The target was an integrase catalytic domain-containing protein from Sphingopyxis, possibly just one domain of it: MSRDFKTDTSFVVALDVYARRGQPPILIVVDRGTSDYSIYELGDDMTGEIIAAIEQEIEAAGECPVAIETDNAICFSDDALHAWLEAKGIEHRYRQPAAIVEALIRQHSMNWGAK

The starting design was a 70-residue minibinder: SELERLKALLQMVNEGSDNPYFYIYLIRMLIANPAMDAEKFKSPKGRISRSFLVARAREFLEERIAELEQ

In silico complex, binder last:
């Protein structure tokens, strides 16, 4: 069975969870190719709601992403999530996005801040 | 310094980036700000464009830089 022509270079989503004091956590979903994004509030069943958010992205796009990309937050390490991803044929790619972006900002800051 | 960091970030916003994690960083920056209207970032039925995010980030950064320069 051949893969869809829109595989690993065209539909990948980056997921990030942002915790806020006294408010529900937020799931941020960014299309890796376009940088368009969606935001979902997460309730008590974080794994179930992450899955529901990915299902919404699938429905909106009309296709499964070939991969999700996340950091190593505990909410992305749940066995139920990984089982669901495997059943859908979605790869889970681990990235360190905060460190990469912080390094870029630091480098730009040095260029501006020469004393 | 915080001012230099914000100016660098604003330059990156104006230039754009091919790194999608840069845009996650901008989103986190904006939703962490309690004065920001979080309802503008919710997308109950669709995606919000990169250009919308960039405009909001530029506005926020310009305001913060102006405050620090006083």
């Amino acid at each position: 069975m051949s893969r869809d022509f829109k595989t690993d270079t065209s539909f990948v989503v980056a997921l990030d969870v942002y915790a806020r004091r006294g408010q529900p956590p937020i799931l941020i979903v960014v299309d890796r190719g376009t940088s368009d994004y969606s935001i979902y509030e997460l309730g008590d069943d974080m794994t179930g709601e992450i899955i529901a958010a990915i299902e919404q992205e699938i429905e909106a796009a009309g296709e499964c992403p070939v991969a999700i990309e996340t950091d190593n937050a505990i909410c992305f390490s749940d066995d139920a999530l990984h089982a669901w991803l495997e059943a859908k044929g979605i790869e889970h790619r681990y990235r360190q996005p905060a460190a990469i972006v912080e390094a870029l900002i630091r480098q730009h800051s040095m260029n501006w801040g020469a004393k | 310094s915080e001012l230099e960091r914000l100016k660098a970030l604003l330059q990156m916003v104006n230039e754009g980036s091919d790194n999608p994690y840069f845009y996650i960083y901008l989103i986190r920056m904006l939703i962490a700000n309690p004065a920001m209207d979080a309802e503008k970032f919710k997308s109950p039925k669709g995606r919000i464009s990169r250009s919308f995010l960039v405009a909001r980030a530029r506005e926020f950064l310009e305001e913060r830089i102006a405050e620090l320069e006083q």

The binder's first helix lay along the target helix bearing I105, H108 and W112. Its second crossed the target's strands around D16, Y18 and I28, while a loop and the third helix met the target's S35 to E41 stretch. All structures and binding effects here were computed, and experiments might show otherwise. Each design was compared with the baseline, the best design up to that point, and swaps always refer to the binder.

## Design 1

S49I replaced a helix 3 serine that only grazed target D36 and Y37. The variant was predicted to perform far worse than the baseline. It found no reliable placement on the target, perhaps because a branched side chain could not fit so close to that strand.

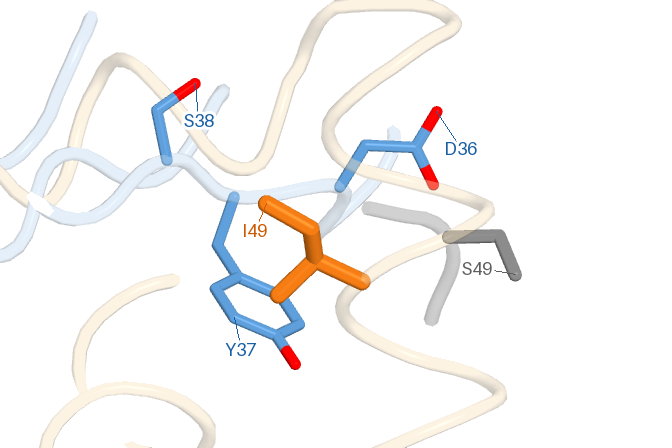
S49I laid onto the earlier pose near target D36 and Y37, with the old side chain gray, the new orange and target residues blue. Here and below, any dashes link polar atoms that lie close in one sampled model; the text follows the consensus of the predictions, so the two can differ.

## Design 2

Y21D removed a helix 2 tyrosine that packed on target A14, R95 and P97 and hydrogen-bonded to E69. Predicted binding improved, making this the baseline. The aspartate formed a salt bridge with target R95, which may have outweighed the lost packing in this setting.

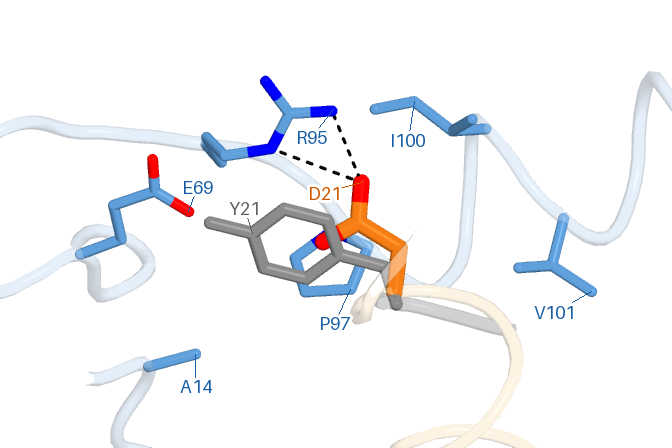
Y21D with target A14, E69, R95 and P97.

## Design 3

S17E and F41L changed two loop residues: S17 had no lasting contact, while F41 rested on target Y37 and I39. Together they raised predicted affinity and were kept. E17 brushed target L104, and L41 stayed on I39 while making a backbone hydrogen bond to Y37. The smaller leucine may have let the loop approach, though neither swap was tested alone.

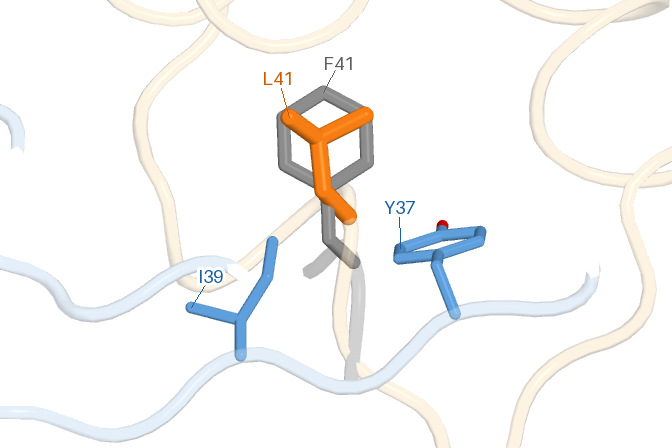
F41L with target Y37 and I39.

## Design 4

R28K, A38V, S43A and I48H came together. In helix 2, R28 paired with target D16, packed on Y18 and hydrogen-bonded to V17's backbone. Among the loop residues, A38 grazed target R20 and I26, S43 had no stable partner, and I48 lay backbone to backbone with Y37.

The binder was now predicted to bind more readily, and all four were carried forward. K28 kept the salt bridge, H48 kept the backbone bond, and binder E15 gained a hydrogen bond to target H108. No single swap clearly explained the gain.

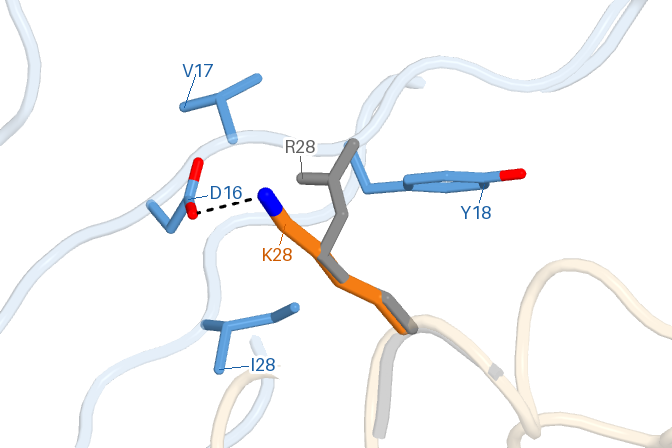
R28K with target D16, V17 and Y18.

## Design 5

M12L altered a helix 1 methionine nestled against target L104, I105 and H108. With it applied, predicted binding went down. Leucine touched the same residues, so the contacts offered no explanation; methionine's longer, flexible chain may simply have fitted better.

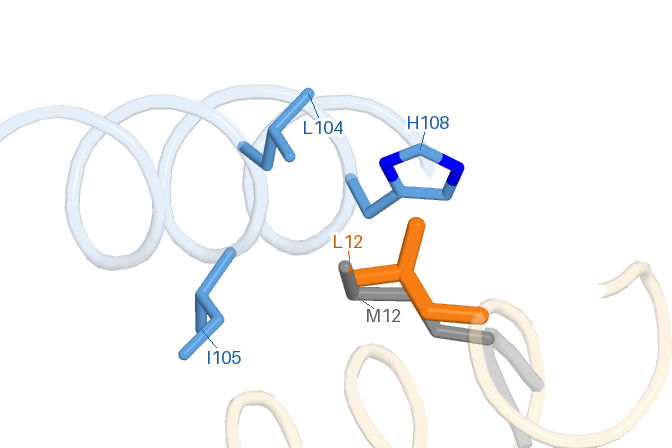
M12L with target L104, I105 and H108.

## Design 6

Q11R changed a helix 1 glutamine that packed on target H108 and hydrogen-bonded to W112. It left modelled binding about as it was and was not kept. Arginine retained only the H108 packing, suggesting that the hydrogen bond mattered little.

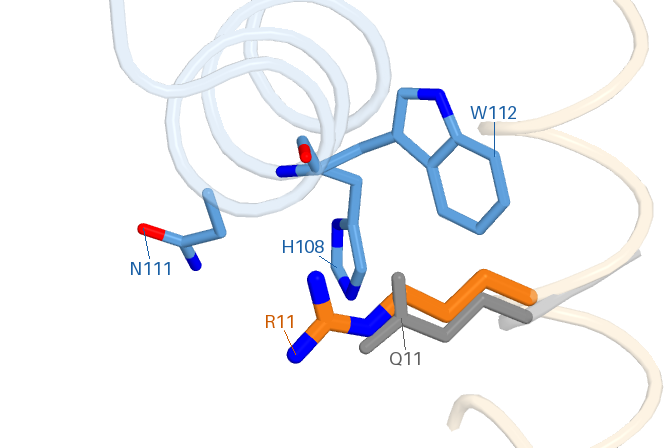
Q11R with target H108 and W112.

## Design 7

This design combined L9F, E15A, D21N and F52T. L9 had packed on target I105, E15 bonded to H108, D21 paired with R32 and R95, and F52 skimmed Y37. It was predicted to perform on par with the baseline, which stayed. F9 moved to target M110, A15 lost contact, and neutral N21 merely packed on R95. Binder K42 gained a salt bridge with target E41, so gains may have offset losses.

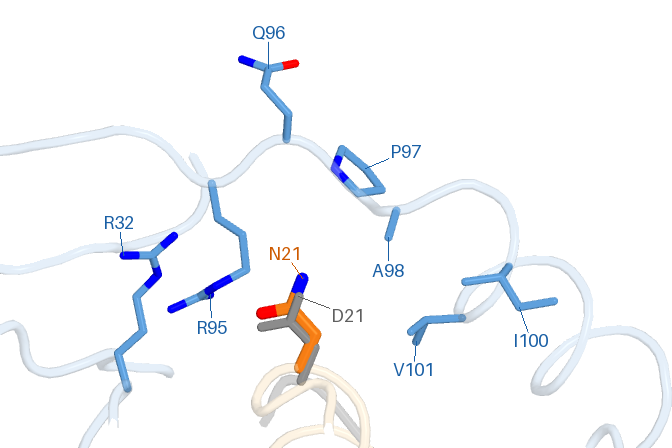
D21N with target R32, R95 and P97.

## Design 8

E4L, Y25L, A32V and R47L were made together. E4 had grazed target S109 and W112, Y25 packed on V101 and I105, A32 brushed Y18, and R47 paired with E57. Predicted binding held, and none was kept. L25 made only light contact and L47 lost its partner, but L4 settled on target W112 and binder N19 and F22 reached target V101, possibly compensating.

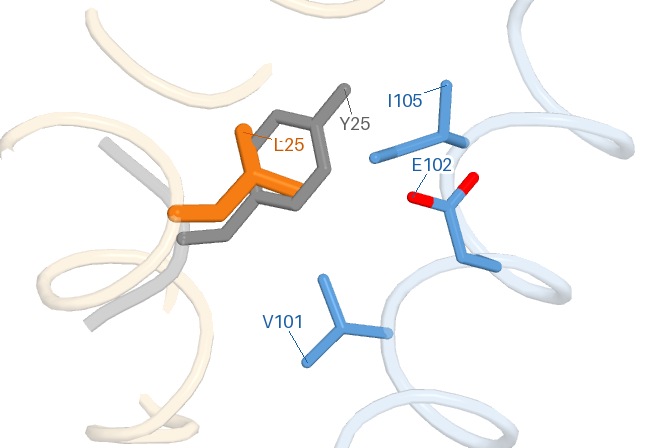
Y25L with target V101, E102 and I105.

## Design 9

D21Y and K28R restored two starting residues. D21 had been paired with target R32 and R95, and K28 with D16. The swaps raised predicted affinity and gave a new baseline. R28 kept its salt bridge, while Y21 packed on target A14, R95, P97 and I100 and hydrogen-bonded to E69. A ring with a polar tip plausibly suited this mixed pocket, though this reversed design 2's preference and the pair could not be separated here.

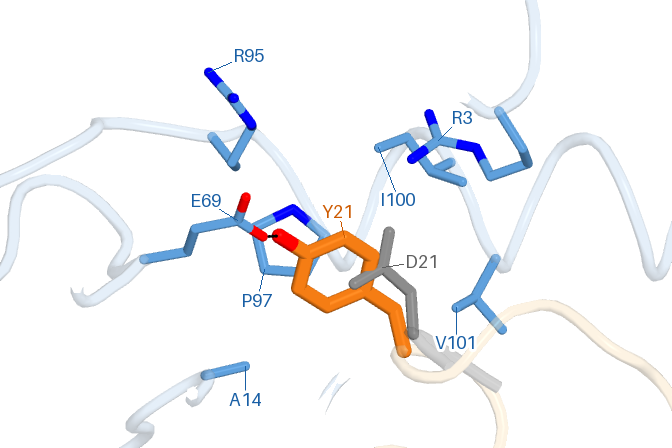
D21Y with target A14, E69, R95, P97 and I100.

## Design 10

E4D shortened a helix 1 residue with only glancing contacts around target W112, and R28F replaced the arginine paired with target D16. The binder was now expected to bind far less readily. D4 packed on W112, and F28 lay on target D16, V17, Y18 and I28. Covering D16 with an uncharged ring was the likelier cause, although neither swap was isolated.

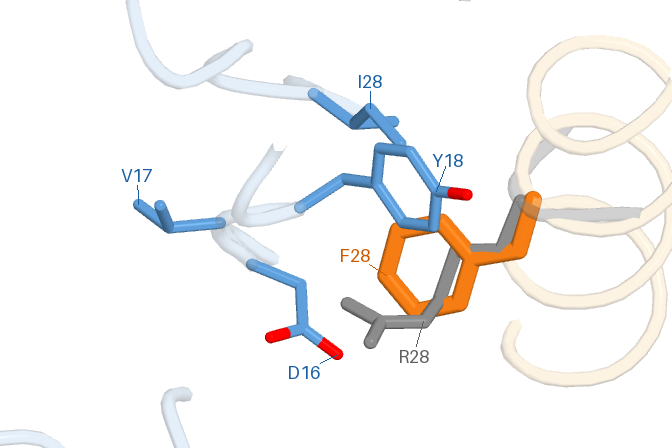
R28F with target D16, V17, Y18 and I28.

## Design 11

I31L, E39P, R47N and L53Y came next. I31 had packed on target Y18 and I26, E39 sat near the like-charged E41, R47 paired with D31 and E57, and L53 rested on Y37. With these applied, predicted binding fell sharply. L31 and Y53 kept their partners, while P39 and N47 had none. Proline may have distorted the loop, or tyrosine crowded the interface, but the cause was unresolved.

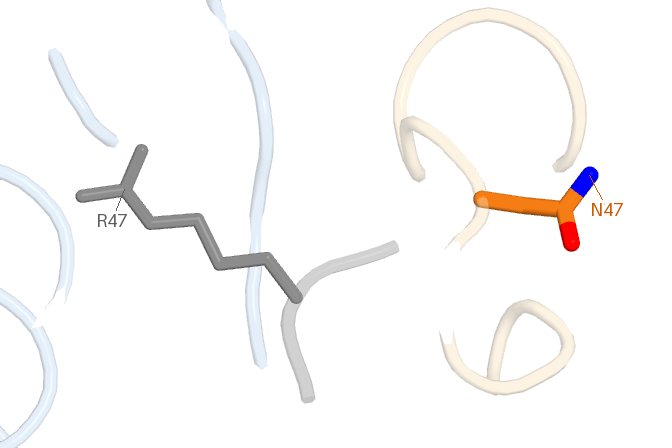
R47N, with the old binder laid onto the new pose and no target residue close enough to draw.

## Design 12

I27L changed a helix 2 residue packed on target I28 and Y37, and R50M a helix 3 residue that lay on S35 and made a backbone hydrogen bond to D36. The pair weakened predicted binding. Those contacts survived, though binder Y21 lost target A14. Altered shape at 27 or lost charge near D36 could have been responsible.

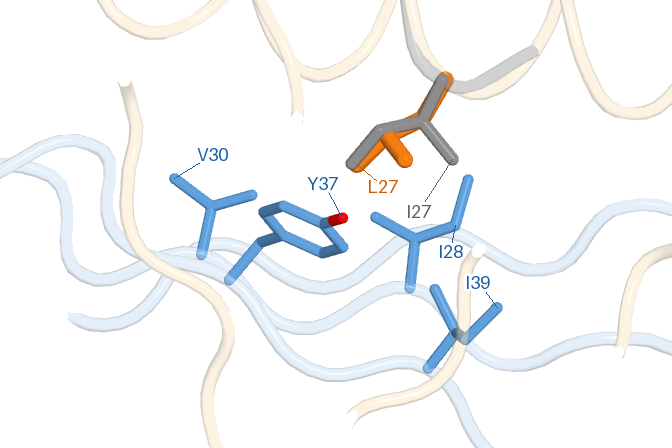
I27L with target I28, V30 and Y37.

## Design 13

R47V removed the loop arginine that formed salt bridges with target D31 and E57. The variant was predicted to perform better and became the baseline. Valine made no lasting contact, and binder H48 let go of target Y37. However, binder N33 and M36 gained backbone hydrogen bonds to target R20, as did binder S49 to target D36. Releasing the arginine may have let the loop settle more favorably.

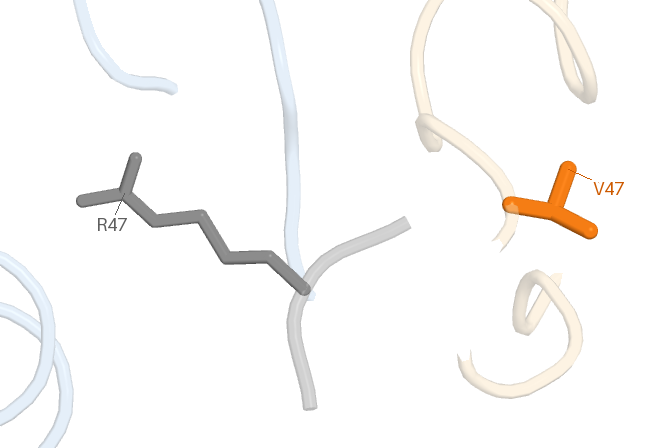
R47V, with the old binder laid onto the new pose and no target residue within drawing range.

## Design 14

N19D changed a loop residue packed on target F5 and L104, while Y21D again removed the ring from the pocket by P97. Predicted binding worsened. Both aspartates paired with target R95, and D21 also with R32, but the contacts with A14, I100 and E69 went. Binder D18 also lost target F5 and K6. The new charge pairs apparently could not repay those losses.

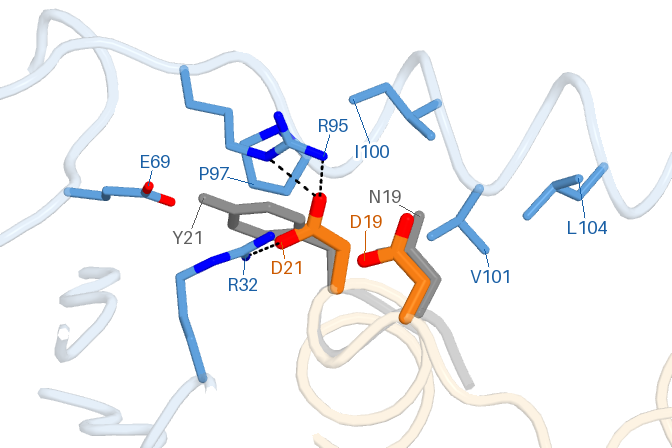
Y21D and N19D with target R32, E69, R95, P97 and L104.

## Design 15

R28K, now alone, replaced the arginine held against target D16 and Y18. It kept predicted affinity at baseline and was not adopted. Lysine made the same contacts, suggesting that either positive side chain would serve and that design 9's gain had come mainly from the tyrosine.

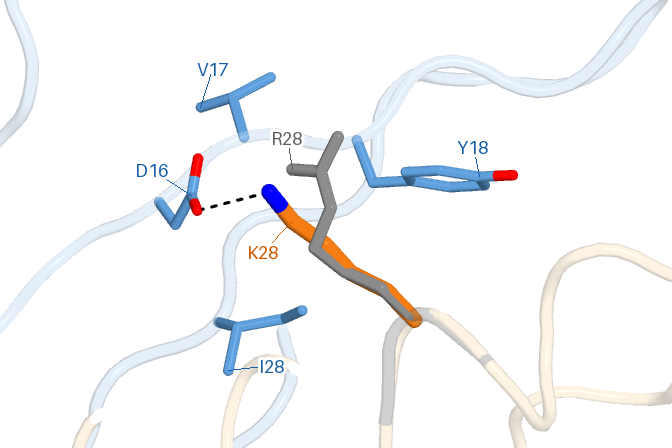
R28K with target D16 and Y18.

## Design 16

N19D, also alone, changed the asparagine lying on target F5 and L104. The binder was predicted to bind much as before, and the baseline stood. D19 kept L104, while binder D18 again lost target F5 and K6. Those contacts therefore seemed dispensable, pointing to Y21D as the main liability in design 14.

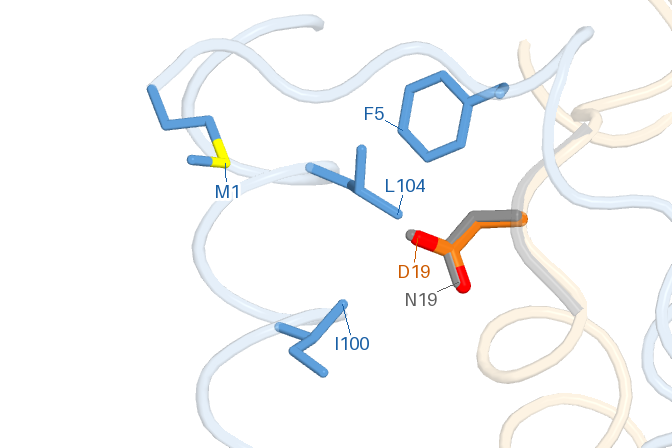
N19D with target F5, I100 and L104.

## Design 17

This design combined K7R, P20E, I24L and S49A. K7 had packed on target W112, P20 on F5 and R32, and I24 on D16, I28 and V30, while S49 hydrogen-bonded to D36 and Y37. With these swaps, predicted binding dropped steeply. R7 and L24 kept their partners and E20 paired with target R32, but A49 lost the hydrogen bonds. That loss, or removing proline from the start of helix 2, may have been costly; neither was isolated.

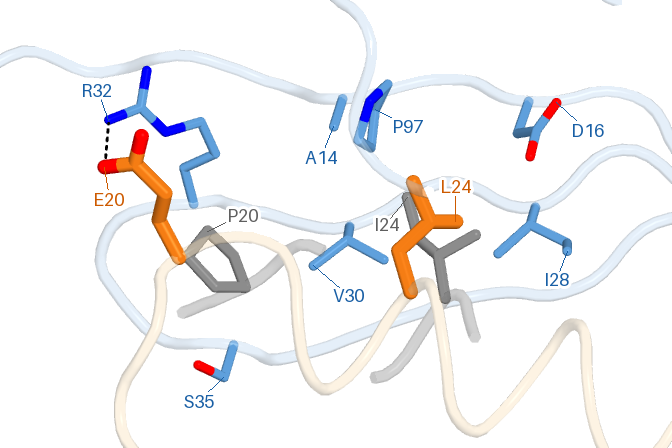
I24L and P20E with target D16, I28, V30 and R32.

## Design 18

E4L by itself replaced a glutamate that just reached target S109. It left predicted binding essentially unchanged and was not kept. Leucine only skimmed target S109, W112 and G113, as might be expected at the rim of an interface.

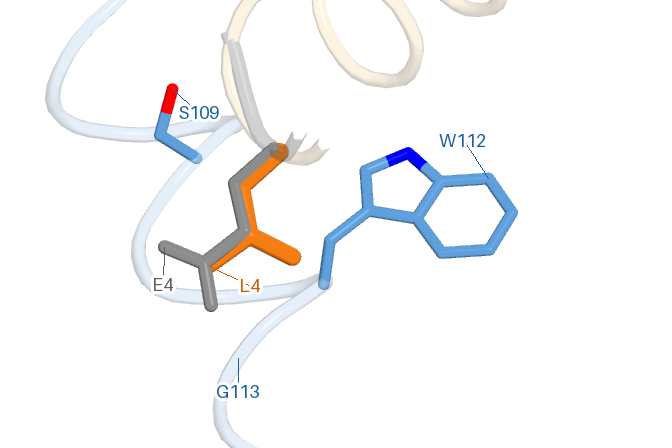
E4L with target S109, W112 and G113.

## Design 19

M12E, M36F, K42Y and R50D were made together. M12 had packed on target L104, I105 and H108, M36 made a backbone hydrogen bond to R20, K42 grazed I39, and R50 lay on S35 and D36. The variant was predicted to perform far worse, and its pose shifted.

Y42 gained a hydrogen bond to target E41, but E12 barely reached H108, F36 lost contact and D50 kept only S35. Binder R5 and L9 also left target I105. Placing acids against a hydrophobic patch and beside D36 was probably unfavorable, though the blame could not be divided.

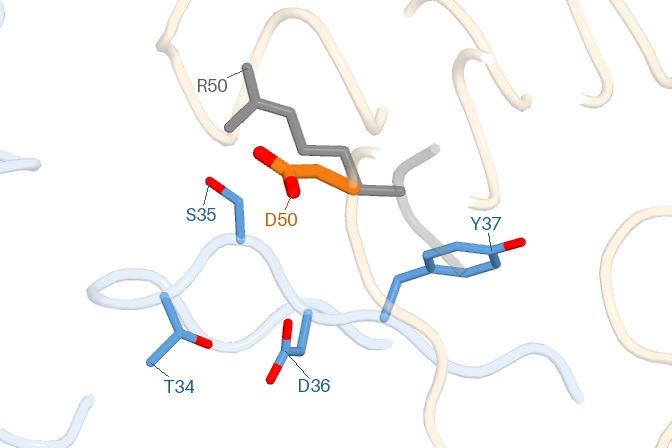
R50D with target S35, D36 and Y37.

## What the target wants

The best design overall was design 13, carrying S17E, A38V, F41L, S43A, R47V and I48H. It was predicted to bind far better than the start, with a confidently modelled interface.

Its sequence was: SELERLKALLQMVNEGEDNPYFYIYLIRMLIANPAMDVEKLKAPKGVHSRSFLVARAREFLEERIAELEQ

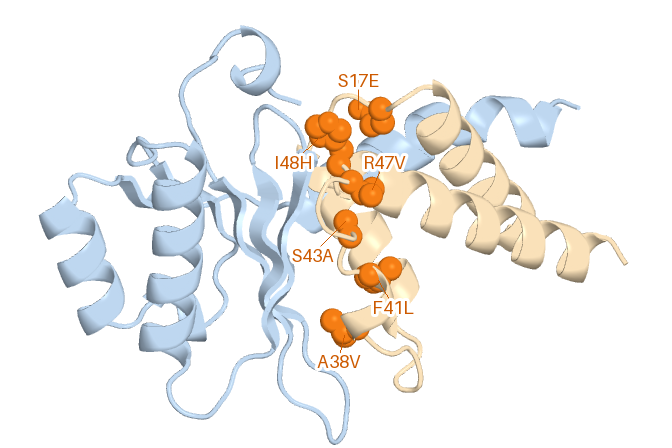
The final complex, target pale blue and binder pale orange, with side chains that differ from the start as orange spheres.

The predictions favored methionine at binder position 12 against target L104, I105 and H108, and a positive charge at 28, arginine or lysine, for target D16. At 21 they favored tyrosine in the final setting, although aspartate had won in the starting one. Binder I24, I27 and I31 supplied hydrophobic packing across the target's strands; leucines there appeared only in combinations that fared worse.

Along target D36 and Y37, the predictions favored a small, hydrogen-bonding serine at binder position 49, and every design replacing R50 lost ground. Valine at 47 was preferred to arginine despite the salt bridges it gave up, while positions 4 and 11 were tolerant. The changes to avoid were bulk at 49 and leucine at 12, and, on less direct evidence, an uncharged ring at 28 or acids at 12 and 50.